Student: The target is a RiboL-PSP-HEPN domain-containing protein: MIAKSYILENLRNLDAAYKKADSAKHGLYFSKLAVLELCGWIEISMDDMVDRFSKRVLNNEDNLKYVTKDVIRKTSGFDYKQNFRMMIVKTAGICNCERIEDSIPPAVLVPFAAELGNLKSVRDRLAHTYVKGTTASIDAPSVTKARFEPIFVGLKAFDEKLRSIN

The starting nanobody, numbered sequentially, is: QVQLVESGGGLVQAGGSLRLSCAASGSISYEVTTGWYRQAPGKQREVVATSIGVIYIDYADSVKGRFTISRDNDKNTVDLQMNNLKPEDTADYYCRANFFNMSDDMFDYWGQGTQVTVSS

Co-folded model of the target and the binder:
Amino acid sequence: MIAKSYILENLRNLDAAYKKADSAKHGLYFSKLAVLELCGWIEISMDDMVDRFSKRVLNNEDNLKYVTKDVIRKTSGFDYKQNFRMMIVKTAGICNCERIEDSIPPAVLVPFAAELGNLKSVRDRLAHTYVKGTTASIDAPSVTKARFEPIFVGLKAFDEKLRSIN
Amino acid sequence: QVQLVESGGGLVQAGGSLRLSCAASGSISYEVTTGWYRQAPGKQREVVATSIGVIYIDYADSVKGRFTISRDNDKNTVDLQMNNLKPEDTADYYCRANFFNMSDDMFDYWGQGTQVTVSS
Repeated sequence: MIAKSYILENLRNLDAAYKKADSAKHGLYFSKLAVLELCGWIEISMDDMVDRFSKRVLNNEDNLKYVTKDVIRKTSGFDYKQNFRMMIVKTAGICNCERIEDSIPPAVLVPFAAELGNLKSVRDRLAHTYVKGTTASIDAPSVTKARFEPIFVGLKAFDEKLRSIN
Repeated sequence: QVQLVESGGGLVQAGGSLRLSCAASGSISYEVTTGWYRQAPGKQREVVATSIGVIYIDYADSVKGRFTISRDNDKNTVDLQMNNLKPEDTADYYCRANFFNMSDDMFDYWGQGTQVTVSS
């Protein structure tokens, strides 16, 4: 089961800190940290999901090493098409991936995939802020917090479908 | 490319009401996150109200009980009813929608914004 209580508390606290901030500089810090915290939680949650699935269905030590080294460690990022979907394909197979996608309502899958791509774009912009020495436009933490729910619901749906595979 | 067209902004006295409407152009394959956001001068853009179908609706604390987001699937619009307006509600208001098409890489669409000014 994907755990959400810690990240949701962190995002709520960062949003509250933003609202109390006494300078634009501090507001920017809280907004950047909210993005980084959500990104980190997503990557850990994706890795954990794949690791738990693989440890349940695989017995061969070399196959388990493949998952750790060649799927989890070699997947950098959380884009739906380029990263997450490929992790599922490499561990559950393309046939199971298709069945999972067909069984998840579009109202869950579409916002999940879209917000992952949107958040990746925001994170990539943060990486360029210090290099250029300019203040990048970044939304308040409430925007990042609002991205959490569709992402969580999507991750939860995939985790539940993976757990049903024997 | 999908365009979002906003209407309903303007000048209103404190205590008054406005209704903002956002229509999406073109054909949409999937329903995604929709919402209204605002940016006051000198502030970062923040959430006002978000909706994911009927699964999750959330409001900023400062607007709870006064603002209501709604959706008309027949007209393909997202509306924001704003009641009991206050001077601190003065901002540029933006409509947002996420659309996913298997052949497109664009996932996030924003309107151009509409100005709401609440005079005291």

All structures and outcomes here are a model's predictions, unverified by measurement.

Does I52W + R96E gain or lose affinity compared with this parent sequence?

Tutor: It loses predicted affinity heavily, and no reliable binding mode remains. In the parent sequence, CDR2's Ile52 rests against target Pro150, and CDR3's Arg96 forms a salt bridge with target Glu115. Glutamate could turn that attraction into repulsion, though the two mutations aren't separated.

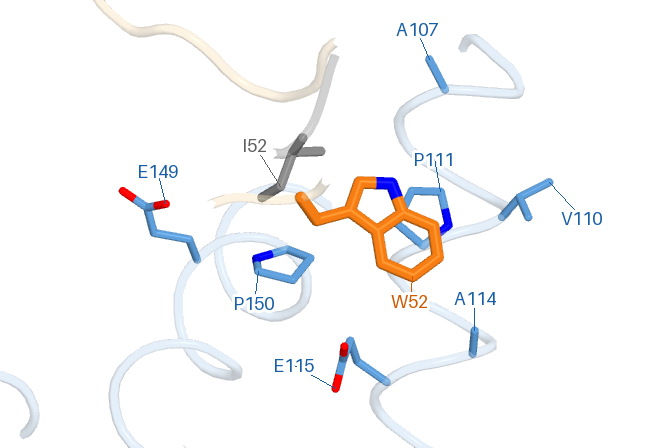
I52W near target Pro111, Glu149 and Pro150, with the old side chain gray, the new one orange and target residues blue. Throughout, dashed lines are the polar contacts of just the one model drawn; the text goes by what most predictions agree on, which may be fewer bonds.

Student: How would you describe the impact of D58E on binding?

Tutor: Strongly negative, the model predicts, leaving the nanobody's placement uncertain. Asp58 in CDR2 has no consistent target contact, so the contacts don't explain this.

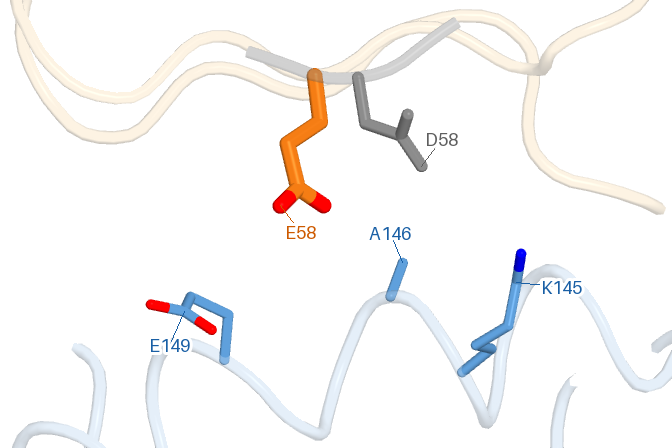
D58E with target Lys145, Ala146 and Glu149.

Student: What is the expected affinity change for I52H?

Tutor: A large decrease, with no dependable complex. Histidine is flatter and more polar than isoleucine, and probably suits the nonpolar ring of target Pro150 less well.

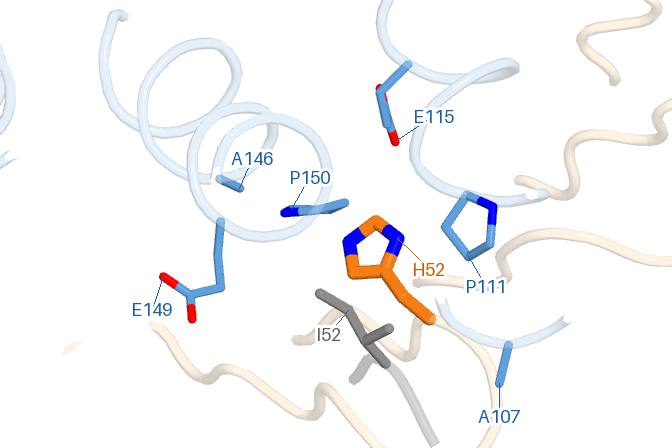
I52H with target Pro111, Glu149 and Pro150.

Student: Does F100Y + D108T gain or lose affinity?

Tutor: It loses predicted affinity. In CDR3, Phe100 touches target Lys81, Val110 and Ala113, whereas this candidate's tyrosine keeps only Val110. Binder Asp108 lies against target Asn118, and threonine hydrogen-bonds to it instead. Neither that bond nor a new contact between binder Met106 and target Ala113 is enough to compensate.

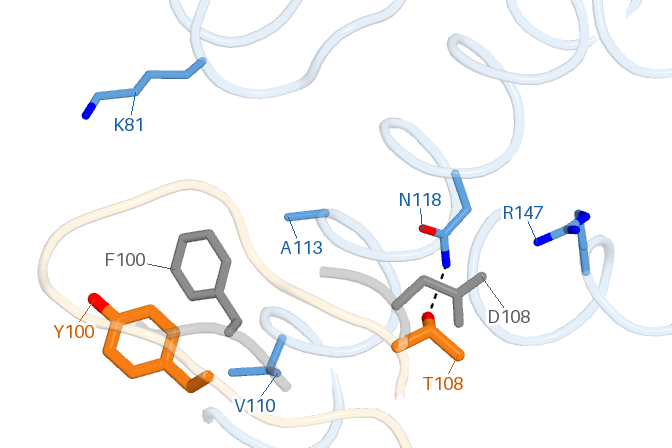
F100Y + D108T with target Lys81, Val110, Ala113 and Asn118.

Student: How does R96M + F100K affect binding?

Tutor: Very negatively in the prediction, which cannot settle on a complex. Methionine cannot form the salt bridge to target Glu115, and lysine brings charge toward nonpolar target Val110 and Ala113. Either could be responsible.

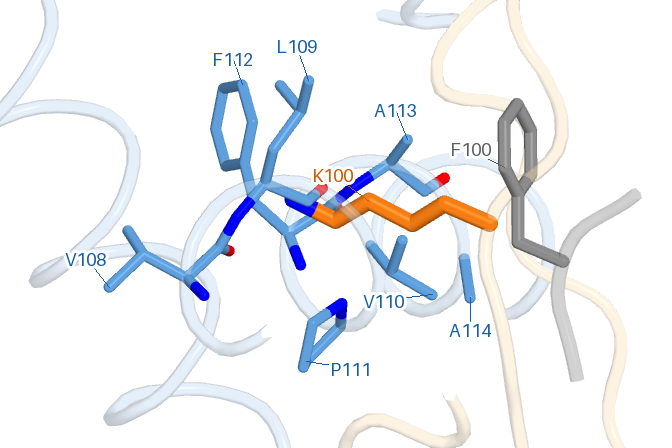
F100K, overlaid on the parent sequence's pose, with target Val110, Ala113 and Ala114.

Student: What affinity change is expected for R96I + F100Y?

Tutor: A large decrease, without a trustworthy binding mode. Isoleucine also removes the charge that pairs with target Glu115, a plausible cause, although this candidate alone cannot assign blame.

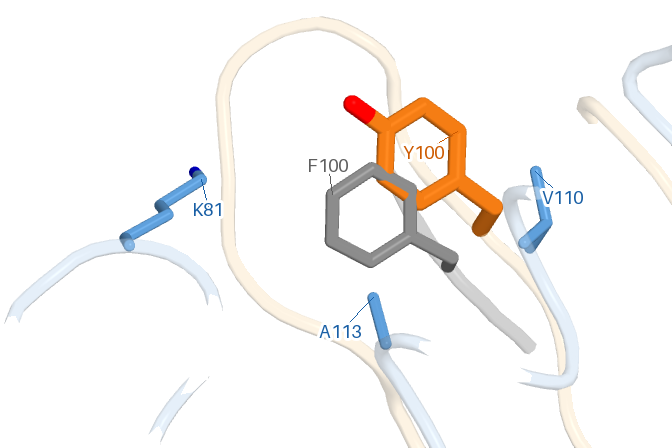
F100Y with target Lys81, Val110 and Ala113.

Student: Explain whether F100W + D108S gains or loses affinity.

Tutor: It loses a great deal of predicted affinity, and its position becomes unclear. Tryptophan may be too bulky beside target Lys81, Val110 and Ala113, or the shorter serine may give up contact with target Asn118.

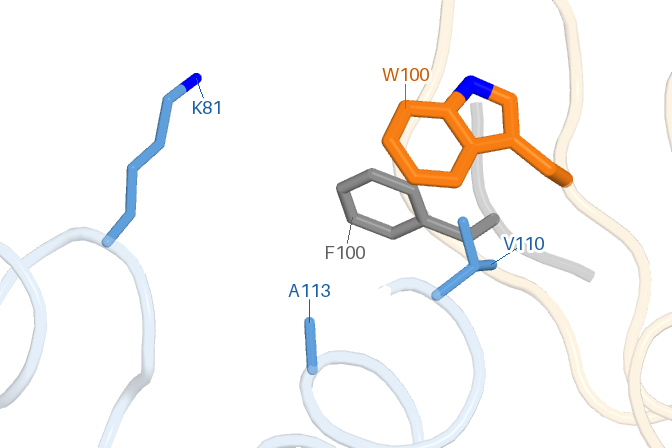
F100W with target Lys81, Val110 and Ala113.

Student: How would you describe the impact of F107I?

Tutor: Negative, by the prediction. CDR3's Phe107 leans on target Ala114, while isoleucine finds no lasting partner. Binder Val32 also loses target Val110 and Pro111, although binder Glu31 gains target Ala107 and framework Gln44 gains target Leu28. The ring may help seat the loops.

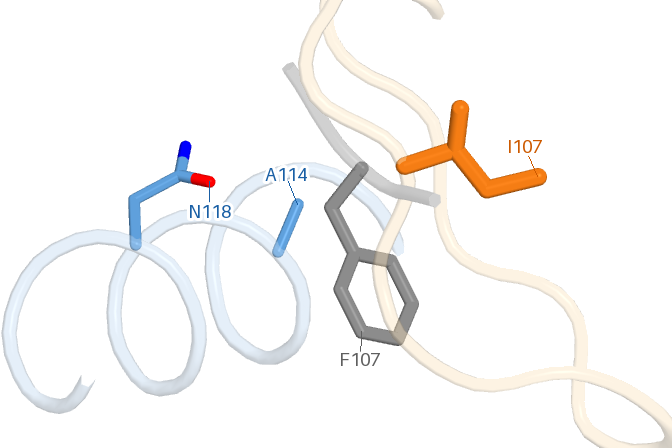
F107I with target Ala114 and Asn118.

Student: What is the expected affinity change for F100L + F107Y?

Tutor: A decrease. Binder Leu100 retains target Val110 but loses Lys81 and Ala113, perhaps for want of a broad ring. Binder Tyr107 loses target Ala114, so being aromatic may not suffice there, though the effects are entangled.

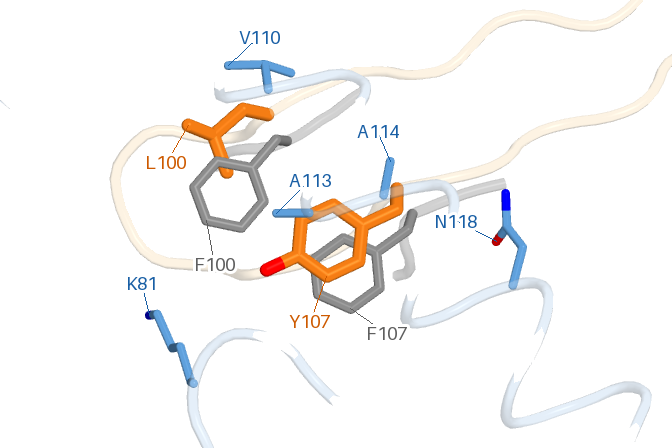
F100L + F107Y with target Lys81, Val110, Ala113 and Ala114.

Student: Does V32L + M102L gain or lose affinity?

Tutor: It loses predicted affinity sharply, and no convincing complex emerges. CDR1's Val32 sits against target Val110 and Pro111, and the backbone of CDR3's Met102 hydrogen-bonds to target Lys81. Both positions stay hydrophobic, so extra size or altered branching may be the trouble.

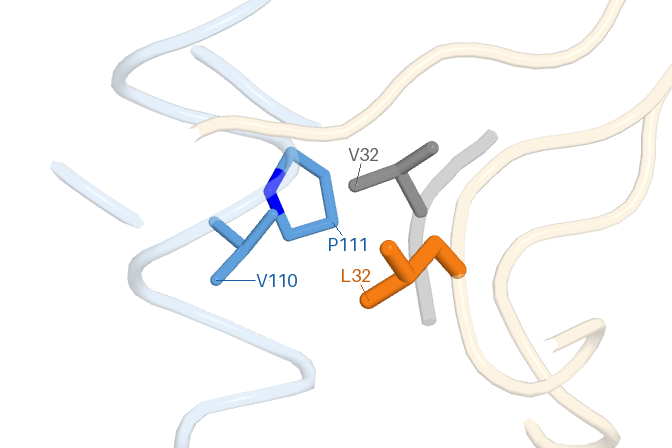
V32L with target Val110 and Pro111.

Student: What is the impact of F100Y alone on binding?

Tutor: Positive, the model predicts, and this candidate becomes the parent sequence. The ring keeps target Ala113 and exchanges Lys81 and Val110 for Tyr80 and Ala114. Binder Glu31 gains target Pro106 and Ala107, and binder Met102 gains Tyr80. Meanwhile, binder Val32 leaves Val110 and Pro111, and binder Asn98 leaves Ala114.

A ring with a polar tip seems to favor a different seating. The earlier losses involving F100Y therefore point to D108T and R96I, at least alongside tyrosine.

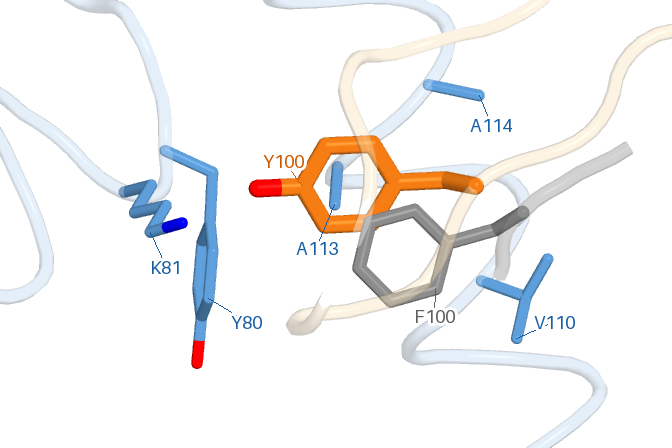
F100Y with target Tyr80, Lys81, Val110, Ala113 and Ala114.

Student: What affinity change is expected for R96I + N98L?

Tutor: A large decrease, with no reliable placement. Leucine cannot reproduce the side-chain hydrogen bonding of CDR3's Asn98, which bonds to target Asn118. However, R96I is already very damaging alongside binder Tyr100, so the cost of N98L itself is unknown.

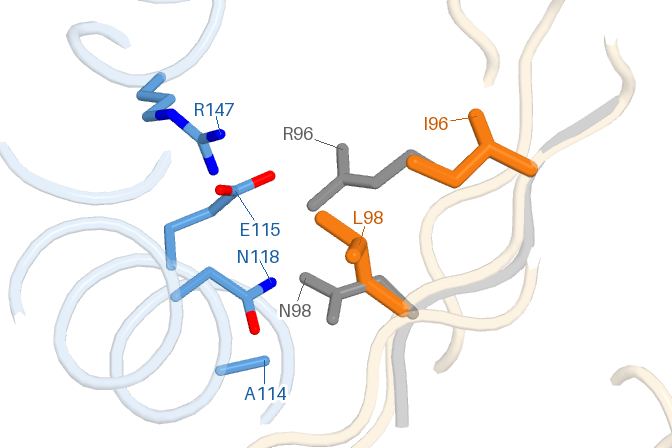
R96I + N98L, overlaid on the parent sequence's pose, with target Ala114, Glu115, Asn118 and Arg147.

Student: Explain whether Y56F gains or loses affinity.

Tutor: It loses predicted affinity. CDR2's Tyr56 only grazes target Glu149, and phenylalanine holds no contact, although binder Asn98 regains target Ala114. The hydroxyl may suit the acidic neighbor, but so faint a contact is a thin explanation.

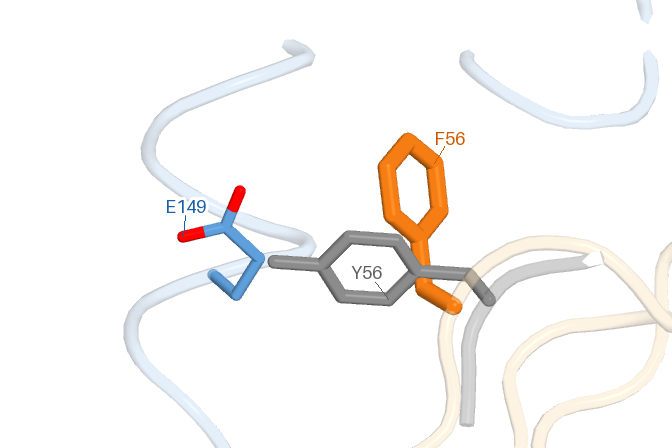
Y56F with target Glu149.

Student: How would you describe the impact of G53Y?

Tutor: Strongly negative in the model, leaving the complex ill-defined. CDR2's Gly53 has no persistent target contact to lose. Perhaps the loop needs glycine's flexibility or lacks room for a ring.

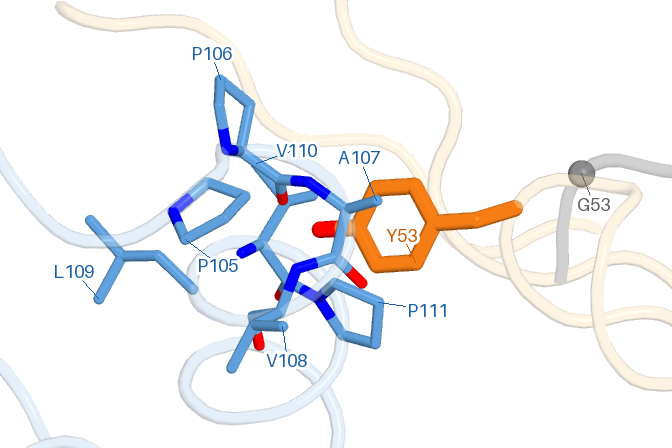
G53Y, overlaid on the parent sequence's pose, with target Pro106, Ala107, Val110 and Pro111.

Student: What is the expected affinity change for M102F + D108R?

Tutor: A large decrease, with no credible arrangement. Binder Met102 lies along target Tyr80 and Lys81, where a rigid ring may fit poorly. D108R adds length and reverses the charge beside target Asn118. Either could disrupt CDR3.

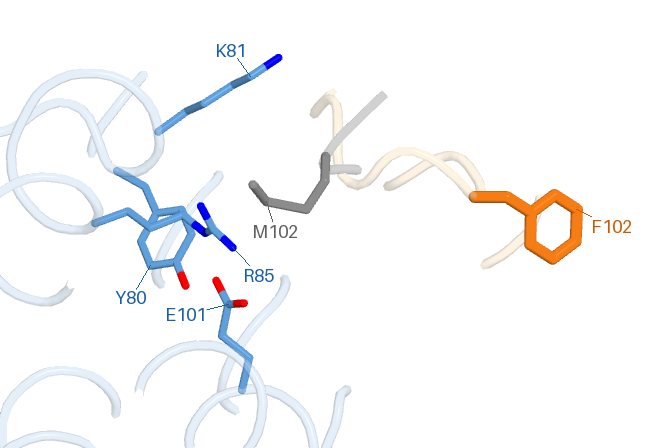
M102F, overlaid on the parent sequence's pose, with target Tyr80, Lys81, Arg85 and Glu101.

Student: Does E31N + M106A gain or lose affinity?

Tutor: It gains predicted affinity, and both mutations join the parent sequence. In CDR1, Asn31 keeps glutamate's contacts with target Pro106 and Ala107, adds Val110, and hydrogen-bonds to the Ala107 backbone. A neutral amide plausibly suits this largely nonpolar patch better than a charge.

In CDR3, Met106 touches target Gly117 and Asn118, while alanine touches Ala114 and Gly117, perhaps nestling closer to the helix. The gain comes despite binder Met102 losing target Tyr80 and binder Asp105 approaching the like-charged target Asp79. Neither mutation can be credited alone.

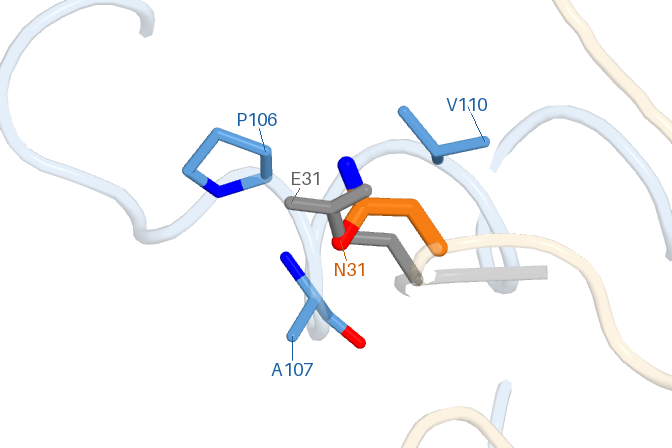
E31N with target Pro106, Ala107 and Val110.

Student: How does F107V affect binding?

Tutor: Negatively, the model predicts. Binder Phe107 now makes a backbone hydrogen bond to target Asn118, which valine merely brushes. Binder Met102 also loses its packing against target Lys81, although binder Asp105 moves away from target Asp79. Like isoleucine, valine branches near the backbone and may reposition the loop.

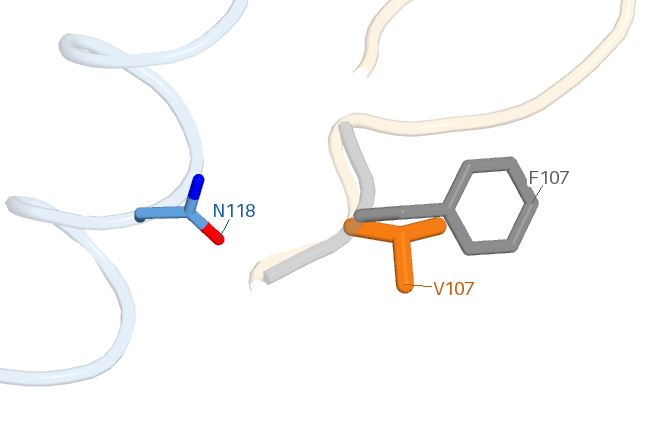
F107V with target Asn118.

Student: Which design is best overall?

Tutor: The one carrying E31N + F100Y + M106A, predicted to bind far better than the start, with a confidently modelled interface: QVQLVESGGGLVQAGGSLRLSCAASGSISYNVTTGWYRQAPGKQREVVATSIGVIYIDYADSVKGRFTISRDNDKNTVDLQMNNLKPEDTADYYCRANFYNMSDDAFDYWGQGTQVTVSS

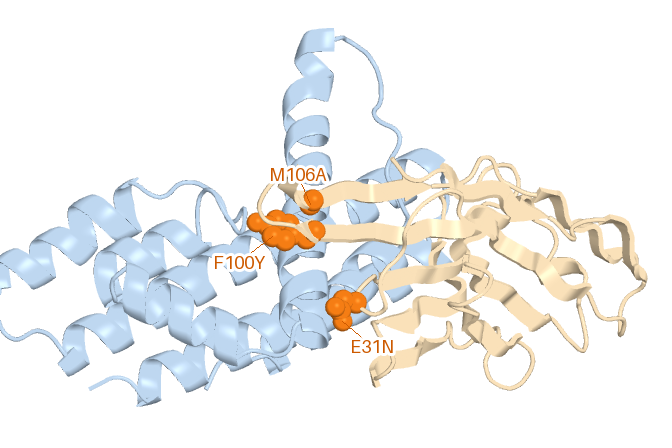
The final complex, with the target pale blue, the binder pale orange and side chains that differ from the start as orange spheres.

Student: What does this target want from a binder?

Tutor: The predictions favor a close fit along the target helix from Pro106 to Asn118. On the binder, that means tyrosine at 100, neutral Asn31 together with small Ala106, positive Arg96 facing target Glu115, and Asn98 hydrogen-bonding to Glu115 and Asn118. They also favor keeping aliphatic Ile52 against the target's prolines and phenylalanine at binder position 107.

The framework contributes too, though no candidate varies these residues. Its Gln44 hydrogen-bonds to target Tyr18 and Ser31, its Arg45 pairs with target Asp139, and its Tyr37 and Val47 cover target Val143.

The predictions disfavor removing the binder's charge at 96, putting threonine at 108 or adding bulk at 53, and flexible Met102 is the safer choice, though it is only replaced in pairs. Even conservative mutations at binder Tyr56 and Asp58 cost predicted affinity, so a residue with little target contact is not necessarily free to change.